An arginine near the target's N-terminus, at the start of a helix, is the landmark of this site: it carries positive charge towards a strikingly acidic loop on the binder. The target is an NADPH-dependent FMN reductase-like domain-containing protein from Bacillaceae, and the binder is a minibinder of 68 residues.

Target sequence: MTKAVVITGSPKKTSRLNGPVVYVISDLELKGCDVSHVVVADLPAEDLLYANFTSDAIIHATQLVKDADIVVVATQVYKASYTGVLKCFLDLVPERGLAGKKVLPLAMGGTTAHLLMLEFALKPVLSVLGANAIEQGVFIQDKQVVRAADDSFELGEDCKLRLDQAVEGLLEGVTIEQVV

Starting binder: DDDDDDDDDDGDYNPDYILRQYILNLLYLFSELRRAKSGREKRRNREQIEYVAEDMAEFLEDVAERAQ

In silico complex, binder last:
């Protein structure tokens, strides 16, 4: 069974970024993946900030990354880039921790003027960690994600289409599970 | 509820900077479209170009309205 890990890189647990993240998790699960979710904001802040490599929480989270065939890295745009808390977590991923994995970067922001942060800010970090199969990232504008009255999220149809295509790309060439 | 929103308040108050970023995005995306190897990659690149171009057009209309 294909293992996937989805990393939410917002410091805010109630972020609208959770809308696209939950959508991607659900789509991967429907397509037969065993999906783990690393919420960076749930990790101990002191361990992240001061790079405590021996933290049980950090070791567990980085083990989920190590075990995955597919990695989705999701971030809110902060100051034309990815979030500081995401960088803190990625700094704790072991050398070559993304080697041999298919990686999808995913960013949410107010304007597509910052779209190149996916290629020129985030992708270099992923590449240094050994990722050489990085899908073209998905940039989602905040207006495409609306918080509903029940605190769930409604995604625009264009947003869903682009996420569906990105997941299709992630799963392209993945070994089909044999049913015999 | 506004206080739970995870928005970076980077308004686009500098229209010259923002316009430059749109142009750089489009130049990069056209370069990637020319290098795309599959129909899926070409389709994703074309859609992304259209997405950025539409957003840029809205931005330019806003700038023009404020100059009046």
């Amino acid at each position: 069974m294909t293992k996937a890990v989805v990393i939410t890189g917002s410091p805010k647990k109630t972020s609208r970024l959770n809308g696209p993240v939950v959508y991607v998790i659900s789509d991967l699960e429907l397509k037969g993946c065993d999906v783990s979710h690393v919420v960076v904001a749930d990790l101990p802040a002191e361990d992240l900030l001061y790079a405590n490599f021996t933290s049980d929480a950090i070791i567990h989270a980085t083990q989920l990354v190590k075990d995955a065939d597919i990695v989705v890295v999701a971030t809110q745009v902060y100051k034309a880039s990815y979030t500081g808390v995401l960088k803190c977590f990625l700094d704790l991923v072991p050398e070559r921790g993304l080697a041999g994995k298919k990686v999808l970067p995913l960013a949410m922001g107010g304007t597509t003027a910052h779209l190149l942060m996916l290629e020129f800010a985030l992708k270099p970090v992923l590449s240094v960690l050994g990722a050489n199969a990085i899908e073209q990232g998905v940039f989602i504008q905040d207006k495409q994600v609306v918080r509903a009255a029940d605190d769930s999220f409604e995604l625009g149809e264009d947003c869903k289409l682009r996420l569906d295509q990105a997941v299709e790309g992630l799963l392209e060439g993945v070994t089909i599970e044999q049913v015999v | 509820d506004d206080d739970d929103d995870d928005d970076d308040d980077d308004g686009d108050y500098n229209p010259d900077y923002i316009l430059r970023q749109y142009i750089l995005n489009l130049l990069y995306l056209f370069s990637e479209l020319r290098r795309a190897k599959s129909g899926r990659e070409k389709r994703r690149n074309r859609e992304q170009i259209e997405y950025v171009a539409e957003d840029m057009a809205e931005f330019l209309e806003d700038v023009a309205e404020r100059a009046q």

That landmark was the target's Arg16, which formed salt bridges with the binder's Asp5 and Asp7. Further along, binder helix 1 lay against the target's Ala113, Leu116 and Phe120, while helix 2 reached the target's Glu135, Gln141 and Glu172. Structures and outcomes alike were computed, not measured: each effect on binding was judged from how a structure prediction model scored the modelled interface.

The first variant carried Asn25Thr, in the middle of helix 1, and was predicted to be advantageous. Asn25 had hydrogen-bonded to the backbone of the target's Ala113 and Leu116 and packed on Leu116; Thr25 packed on Leu115 instead. Perhaps a smaller side chain that keeps some polarity suited this tight, mostly nonpolar patch. Thr25 entered the template.

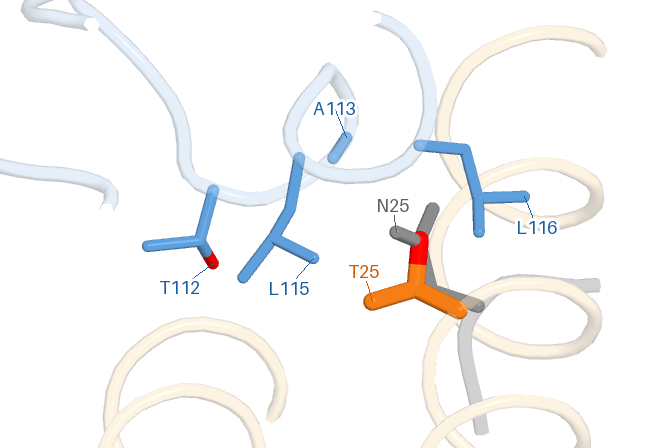
Close-up of Asn25Thr, with the old side chain in gray, the new one in orange and the target's Thr112, Ala113, Leu115 and Leu116 in blue. Dashes in these pictures mark polar contacts in a single prediction; some don't hold up in repeat predictions, and the text doesn't count them.

Thr25Met took the same position in the opposite direction, towards a long, greasy side chain, and was predicted to be strongly damaging. Thr25 had packed on the target's Leu115, but the model could not place the Met25 variant with any confidence, so its contacts cannot be read. Met's extra length may have been too much here. The template kept Thr25.

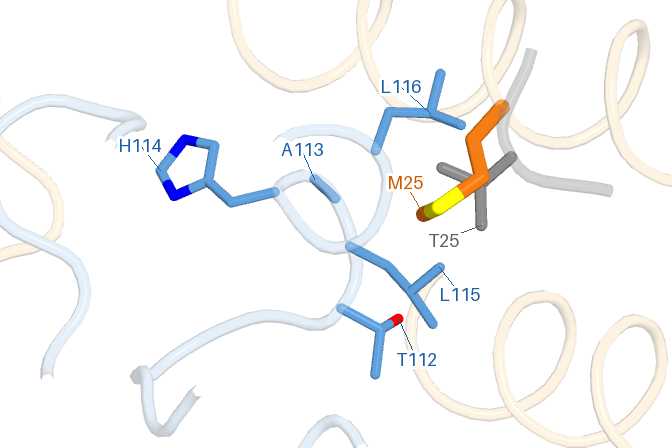
Close-up of Thr25Met beside the target's Thr112, Ala113, His114, Leu115 and Leu116.

Asp5Glu + Arg40Lys paired an acid swap in the N-terminal loop with a base swap on helix 2, and predicted affinity rose. Asp5 had bridged to the target's Arg16; the longer Glu5 bridged to Arg147 and hydrogen-bonded to Thr14. Lys40 kept the salt bridge with the target's Glu172 but not the one with Glu135. Both mutations preserved charge, which probably mattered, though their shares cannot be separated. Both were carried forward.

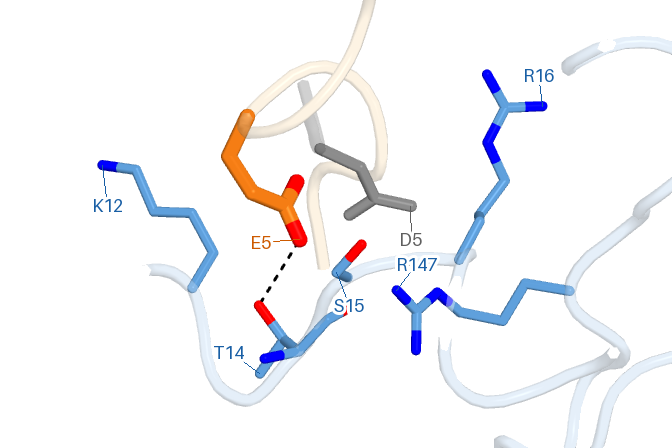
Close-up of Asp5Glu near the target's Lys12, Thr14, Ser15, Arg16 and Arg147.

Asp6Ser, next door in the loop, was predicted to be tolerated, with affinity essentially unchanged. Asp6 had hydrogen-bonded to the target's Ser10, Ser15 and Tyr78. Ser6 sat elsewhere, bonding to Asp142 and to the backbone of Met108, while neighboring Asp7 lost its salt bridge with Arg16. New polar contacts may have offset the lost ones. With no gain, Asp6 stayed in the template.

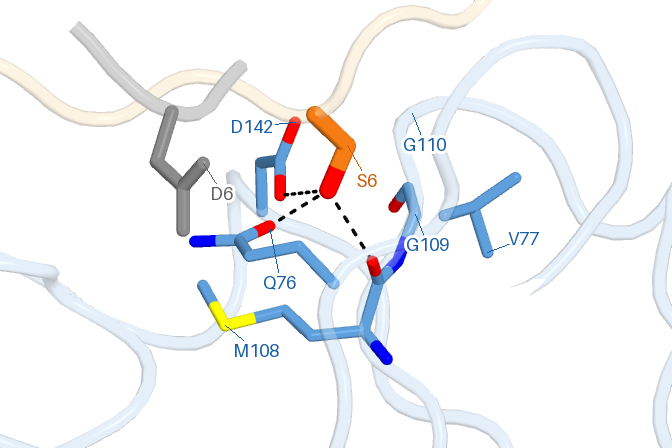
Close-up of Asp6Ser, the old binder laid onto the new pose, with the target's Gln76, Val77, Met108, Gly109, Gly110 and Asp142.

Ile18Leu + Arg44His + Glu47Gln + Gln48Asn changed one residue on helix 1 and three on helix 2, and the variant was superior by the score. Leu18 made only slight contact with the target, as did Gln47. His44 packed on the target's Gln136, which Arg44 had only grazed, and Asn48 still packed on Leu115 but gave up a hydrogen bond to Gln136. These modest shifts don't explain the gain, and no single mutation can claim it. All four joined the template.

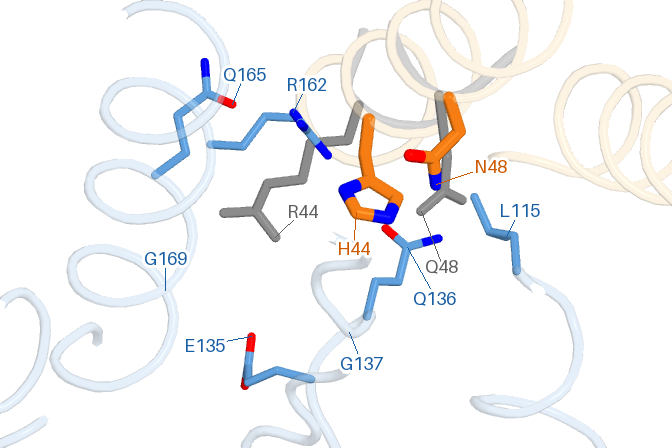
Close-up of Gln48Asn and Arg44His around the target's Leu115, Glu135, Gln136, Gly137, Arg162, Gln165 and Gly169.

Tyr28Phe + Lys40Glu + Gln47Val was predicted to be damaging. Phe28 packed on the target's Leu116, Glu119 and Phe120 just as Tyr28 had, and Val47 touched little. The clearest loss was at position 40, where Lys40 had bridged to Glu172 and Glu40 held no steady contact. An acid facing the target's acids is a likely culprit, though the mutations were not tested apart. The template was unchanged.

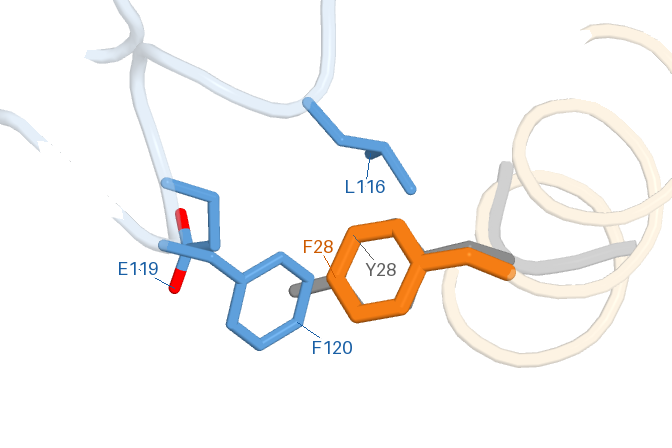
Close-up of Tyr28Phe against the target's Leu116, Glu119 and Phe120.

Asp7Gly + Asp10Pro + Tyr51Met removed two loop acids and a helix 2 aromatic, and the predicted effect was positive. The backbone of Gly7 hydrogen-bonded to the target's Gln76 and Tyr78. Pro10 lost Asp10's bond to the backbone of Gly110. Met51 gave up Tyr51's hydrogen bonds, yet still packed on Thr112, Phe139, Gln141 and Arg162, so nonpolar bulk may be what counts there. The three moved forward together, their credit undivided.

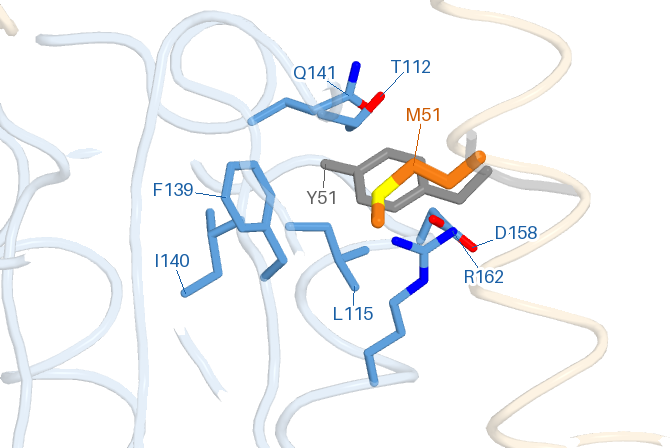
Close-up of Tyr51Met with the target's Thr112, Leu115, Phe139, Ile140, Gln141, Asp158 and Arg162.

Asn14Ser, just before helix 1, increased predicted affinity. Neither Asn14 nor Ser14 held a steady contact with the target, so any benefit must be indirect. Neighboring Tyr13 did gain a hydrogen bond to the backbone of the target's Lys79 and packed on His114, while His44 lost a bond to the backbone of Gly137. Whether Ser14 caused those shifts is unclear. It was adopted into the template.

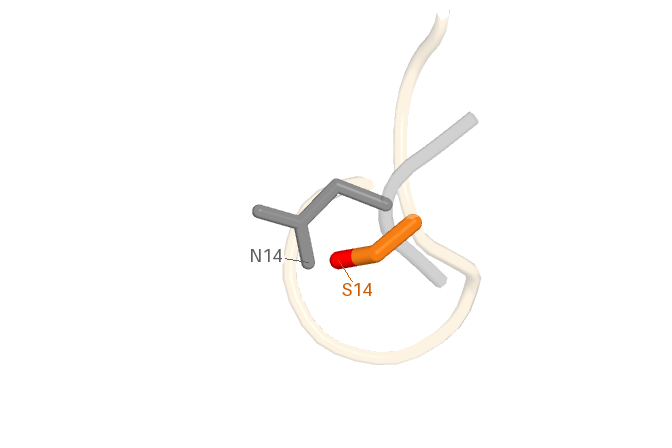
Close-up of Asn14Ser, where no target residue lies close enough to be drawn.

Glu5Ser + Pro10Lys returned to the acidic loop, and predicted affinity fell. Glu5 had packed on the target's Arg147 and bridged to it; Ser5 kept only a hydrogen bond from its own backbone to Lys12. Lys10 packed on Gly110, whereas Pro10 had packed on Tyr78. Losing the negative charge opposite Arg147 probably hurt, but Lys10 may share the blame. Glu5 and Pro10 remained.

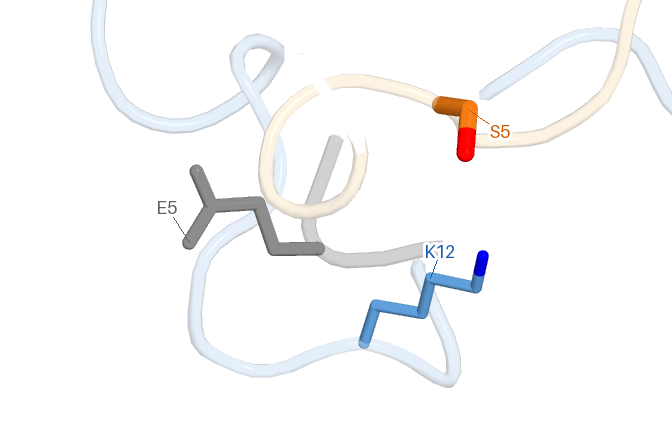
Close-up of Glu5Ser, the old binder laid onto the new pose, with the target's Lys12.

Pro10Ala + Met51Glu was inferior by the score. Ala10 lost Pro10's packing on the target's Tyr78. Glu51 bridged to Arg162 but packed only on Thr112, leaving Phe139 and Gln141 uncovered. A charge may be a poor trade for nonpolar packing at this spot, even with a basic partner nearby. Glu5 also lost its link to Arg147, which blurs the explanation. Neither mutation was kept.

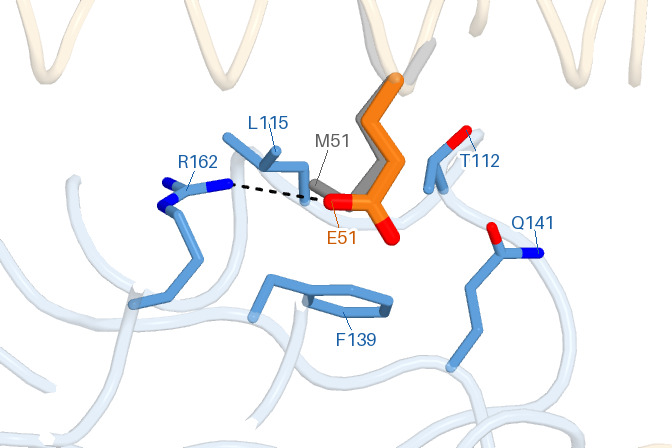
Close-up of Met51Glu with the target's Thr112, Leu115, Phe139, Gln141 and Arg162.

Glu5Pro + Gly7Asp + Asp8Ala + Tyr28His altered three loop positions and one on helix 1, and the predicted effect was negative. Pro5 held no steady contact, and Ala8 lost Asp8's salt bridge with the target's Arg16. Asp7 did bridge to Arg16, but Asp6 no longer did. His28 kept its packing on Leu116 and Phe120 but not on Glu119. Fewer well-placed acids may be part of the reason; the template stood.

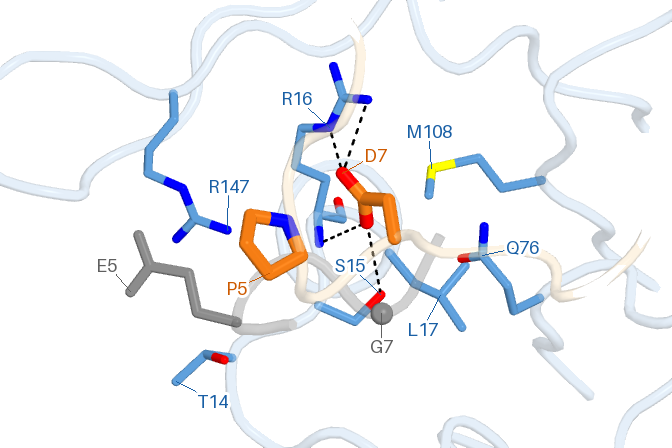
Close-up of Gly7Asp and Glu5Pro near the target's Thr14, Ser15, Arg16, Leu17, Gln76, Met108 and Arg147.

Glu41Asn, on helix 2, was predicted to be tolerated, leaving affinity about where it was. Glu41 had only brushed the target's Gln136, while Asn41 hydrogen-bonded to it. One added polar contact, probably at the edge of the interface, seems to have bought little. Glu41 stayed.

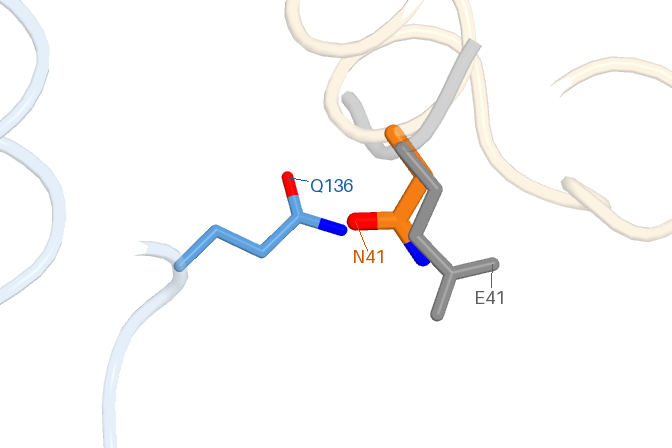
Close-up of Glu41Asn beside the target's Gln136.

Tyr13Trp + Leu24Asn + Tyr28Lys + Met51Trp was predicted to be severely damaging. Trp51 actually touched more of the target than Met51 had, adding Leu115 and a hydrogen bond to Gln141. Trp13 still packed on His114 but lost Tyr13's bond to the backbone of Lys79. Lys28 lost its packing on Glu119, and Asn24 lost a light touch on Leu116. Polar side chains in helix 1's nonpolar stretch may have contributed, but nothing isolates them. All four were dropped.

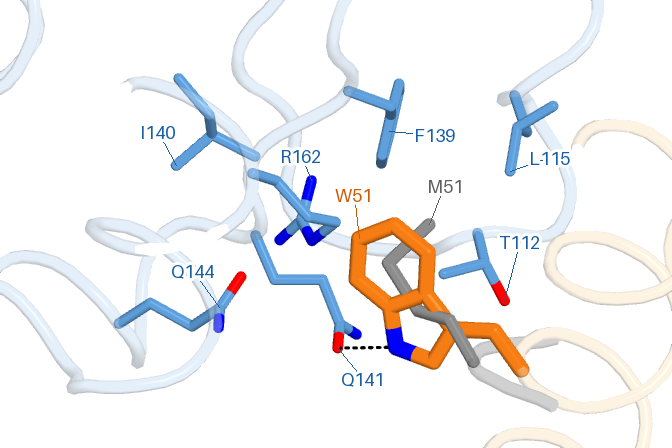
Close-up of Met51Trp with the target's Thr112, Leu115, Phe139, Ile140, Gln141, Gln144 and Arg162.

Lys40Asn + Asp55Arg, both on helix 2, sharply decreased predicted affinity. Lys40 had bridged to the target's Glu135 and Glu172; Asn40 reached neither. Asp55 had hydrogen-bonded to Thr112, side chain and backbone, whereas Arg55 bonded to Gln141 and sat near the like-charged Lys143. Both changes plausibly disturbed the charge pairing, in unknown proportion. The template was retained.

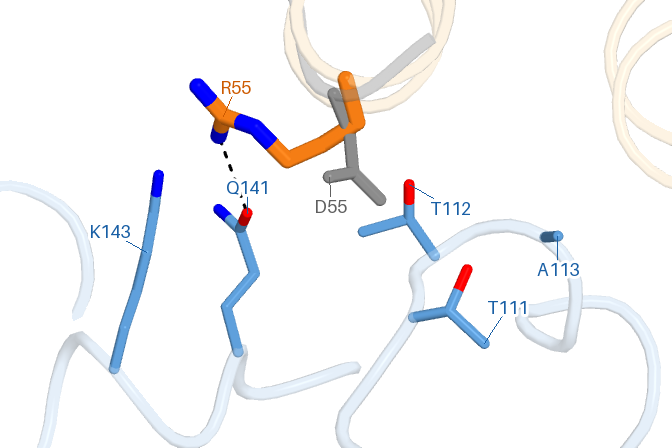
Close-up of Asp55Arg around the target's Thr111, Thr112, Ala113, Gln141 and Lys143.

Leu24Met + Glu41Arg + Met51Leu left predicted affinity about the same. Met24 grazed the target's Leu116 as Leu24 had, and Arg41 packed on Gln136. Leu51 kept Thr112 and Gln141 but lost Phe139 and Arg162. Swapping one nonpolar side chain for another was probably mild. The template was not replaced.

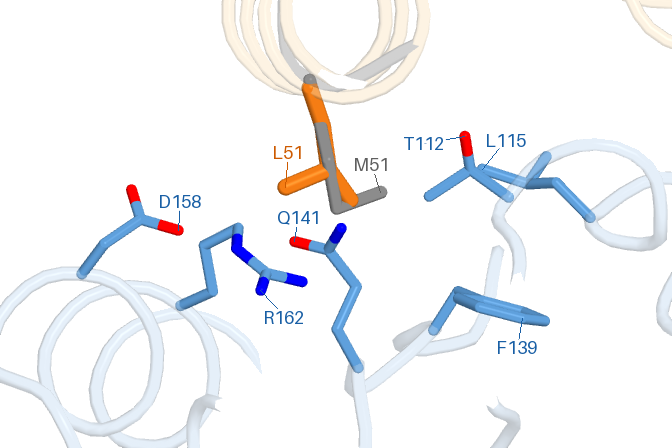
Close-up of Met51Leu with the target's Thr112, Leu115, Phe139, Gln141, Asp158 and Arg162.

The best design overall was therefore the template set by Asn14Ser, predicted to be far superior to the starting binder.

Final binder: DDDDEDGDDPGDYSPDYLLRQYILTLLYLFSELRRAKSGKEKRHNRQNIEMVAEDMAEFLEDVAERAQ

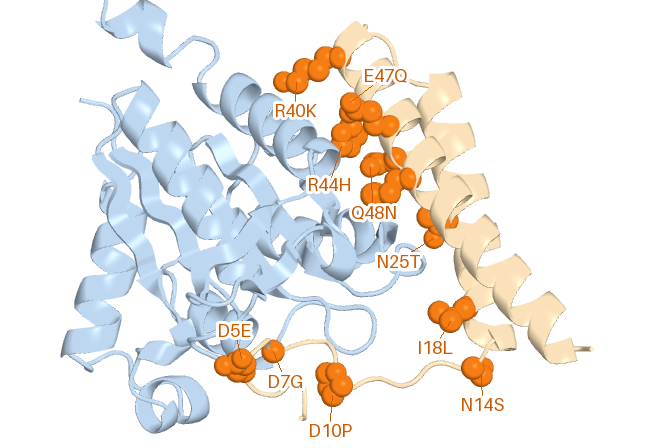
The whole final complex, target in pale blue and binder in pale orange, with the side chains that differ from the start shown as orange spheres.

Taken together, the predictions favored a binder that answers this target's charges and covers its nonpolar patches. In the loop, an acid at position 5 suited the target's Arg147; Ser and Pro there both appeared in weaker variants. Asp6 and Asp8 paired with Arg16, although Ser6 alone was tolerated. Gly7 and Pro10 belonged to the best design, but were never tested alone.

On helix 1, position 25 gave the cleanest lesson: Thr was favored over Asn, and long Met was strongly disfavored. Tyr28 is worth keeping against Leu116 and Phe120, since Phe, His and Lys all came in weaker variants, always with other mutations.

On helix 2, position 40 wanted a base facing Glu135 and Glu172, not an acid or a neutral side chain. Position 51 favored flexible nonpolar Met, with Leu tolerated; Glu and bulky Trp came in losing combinations. Asp55 deserves keeping for its bonds to Thr112, with the caution that Arg55 was tried only alongside Asn40. Position 41 was forgiving. Above all, the predictions advise against reversing charge opposite the target's charged residues, and against counting contacts alone, since Trp51 gained some in a variant that fell far behind.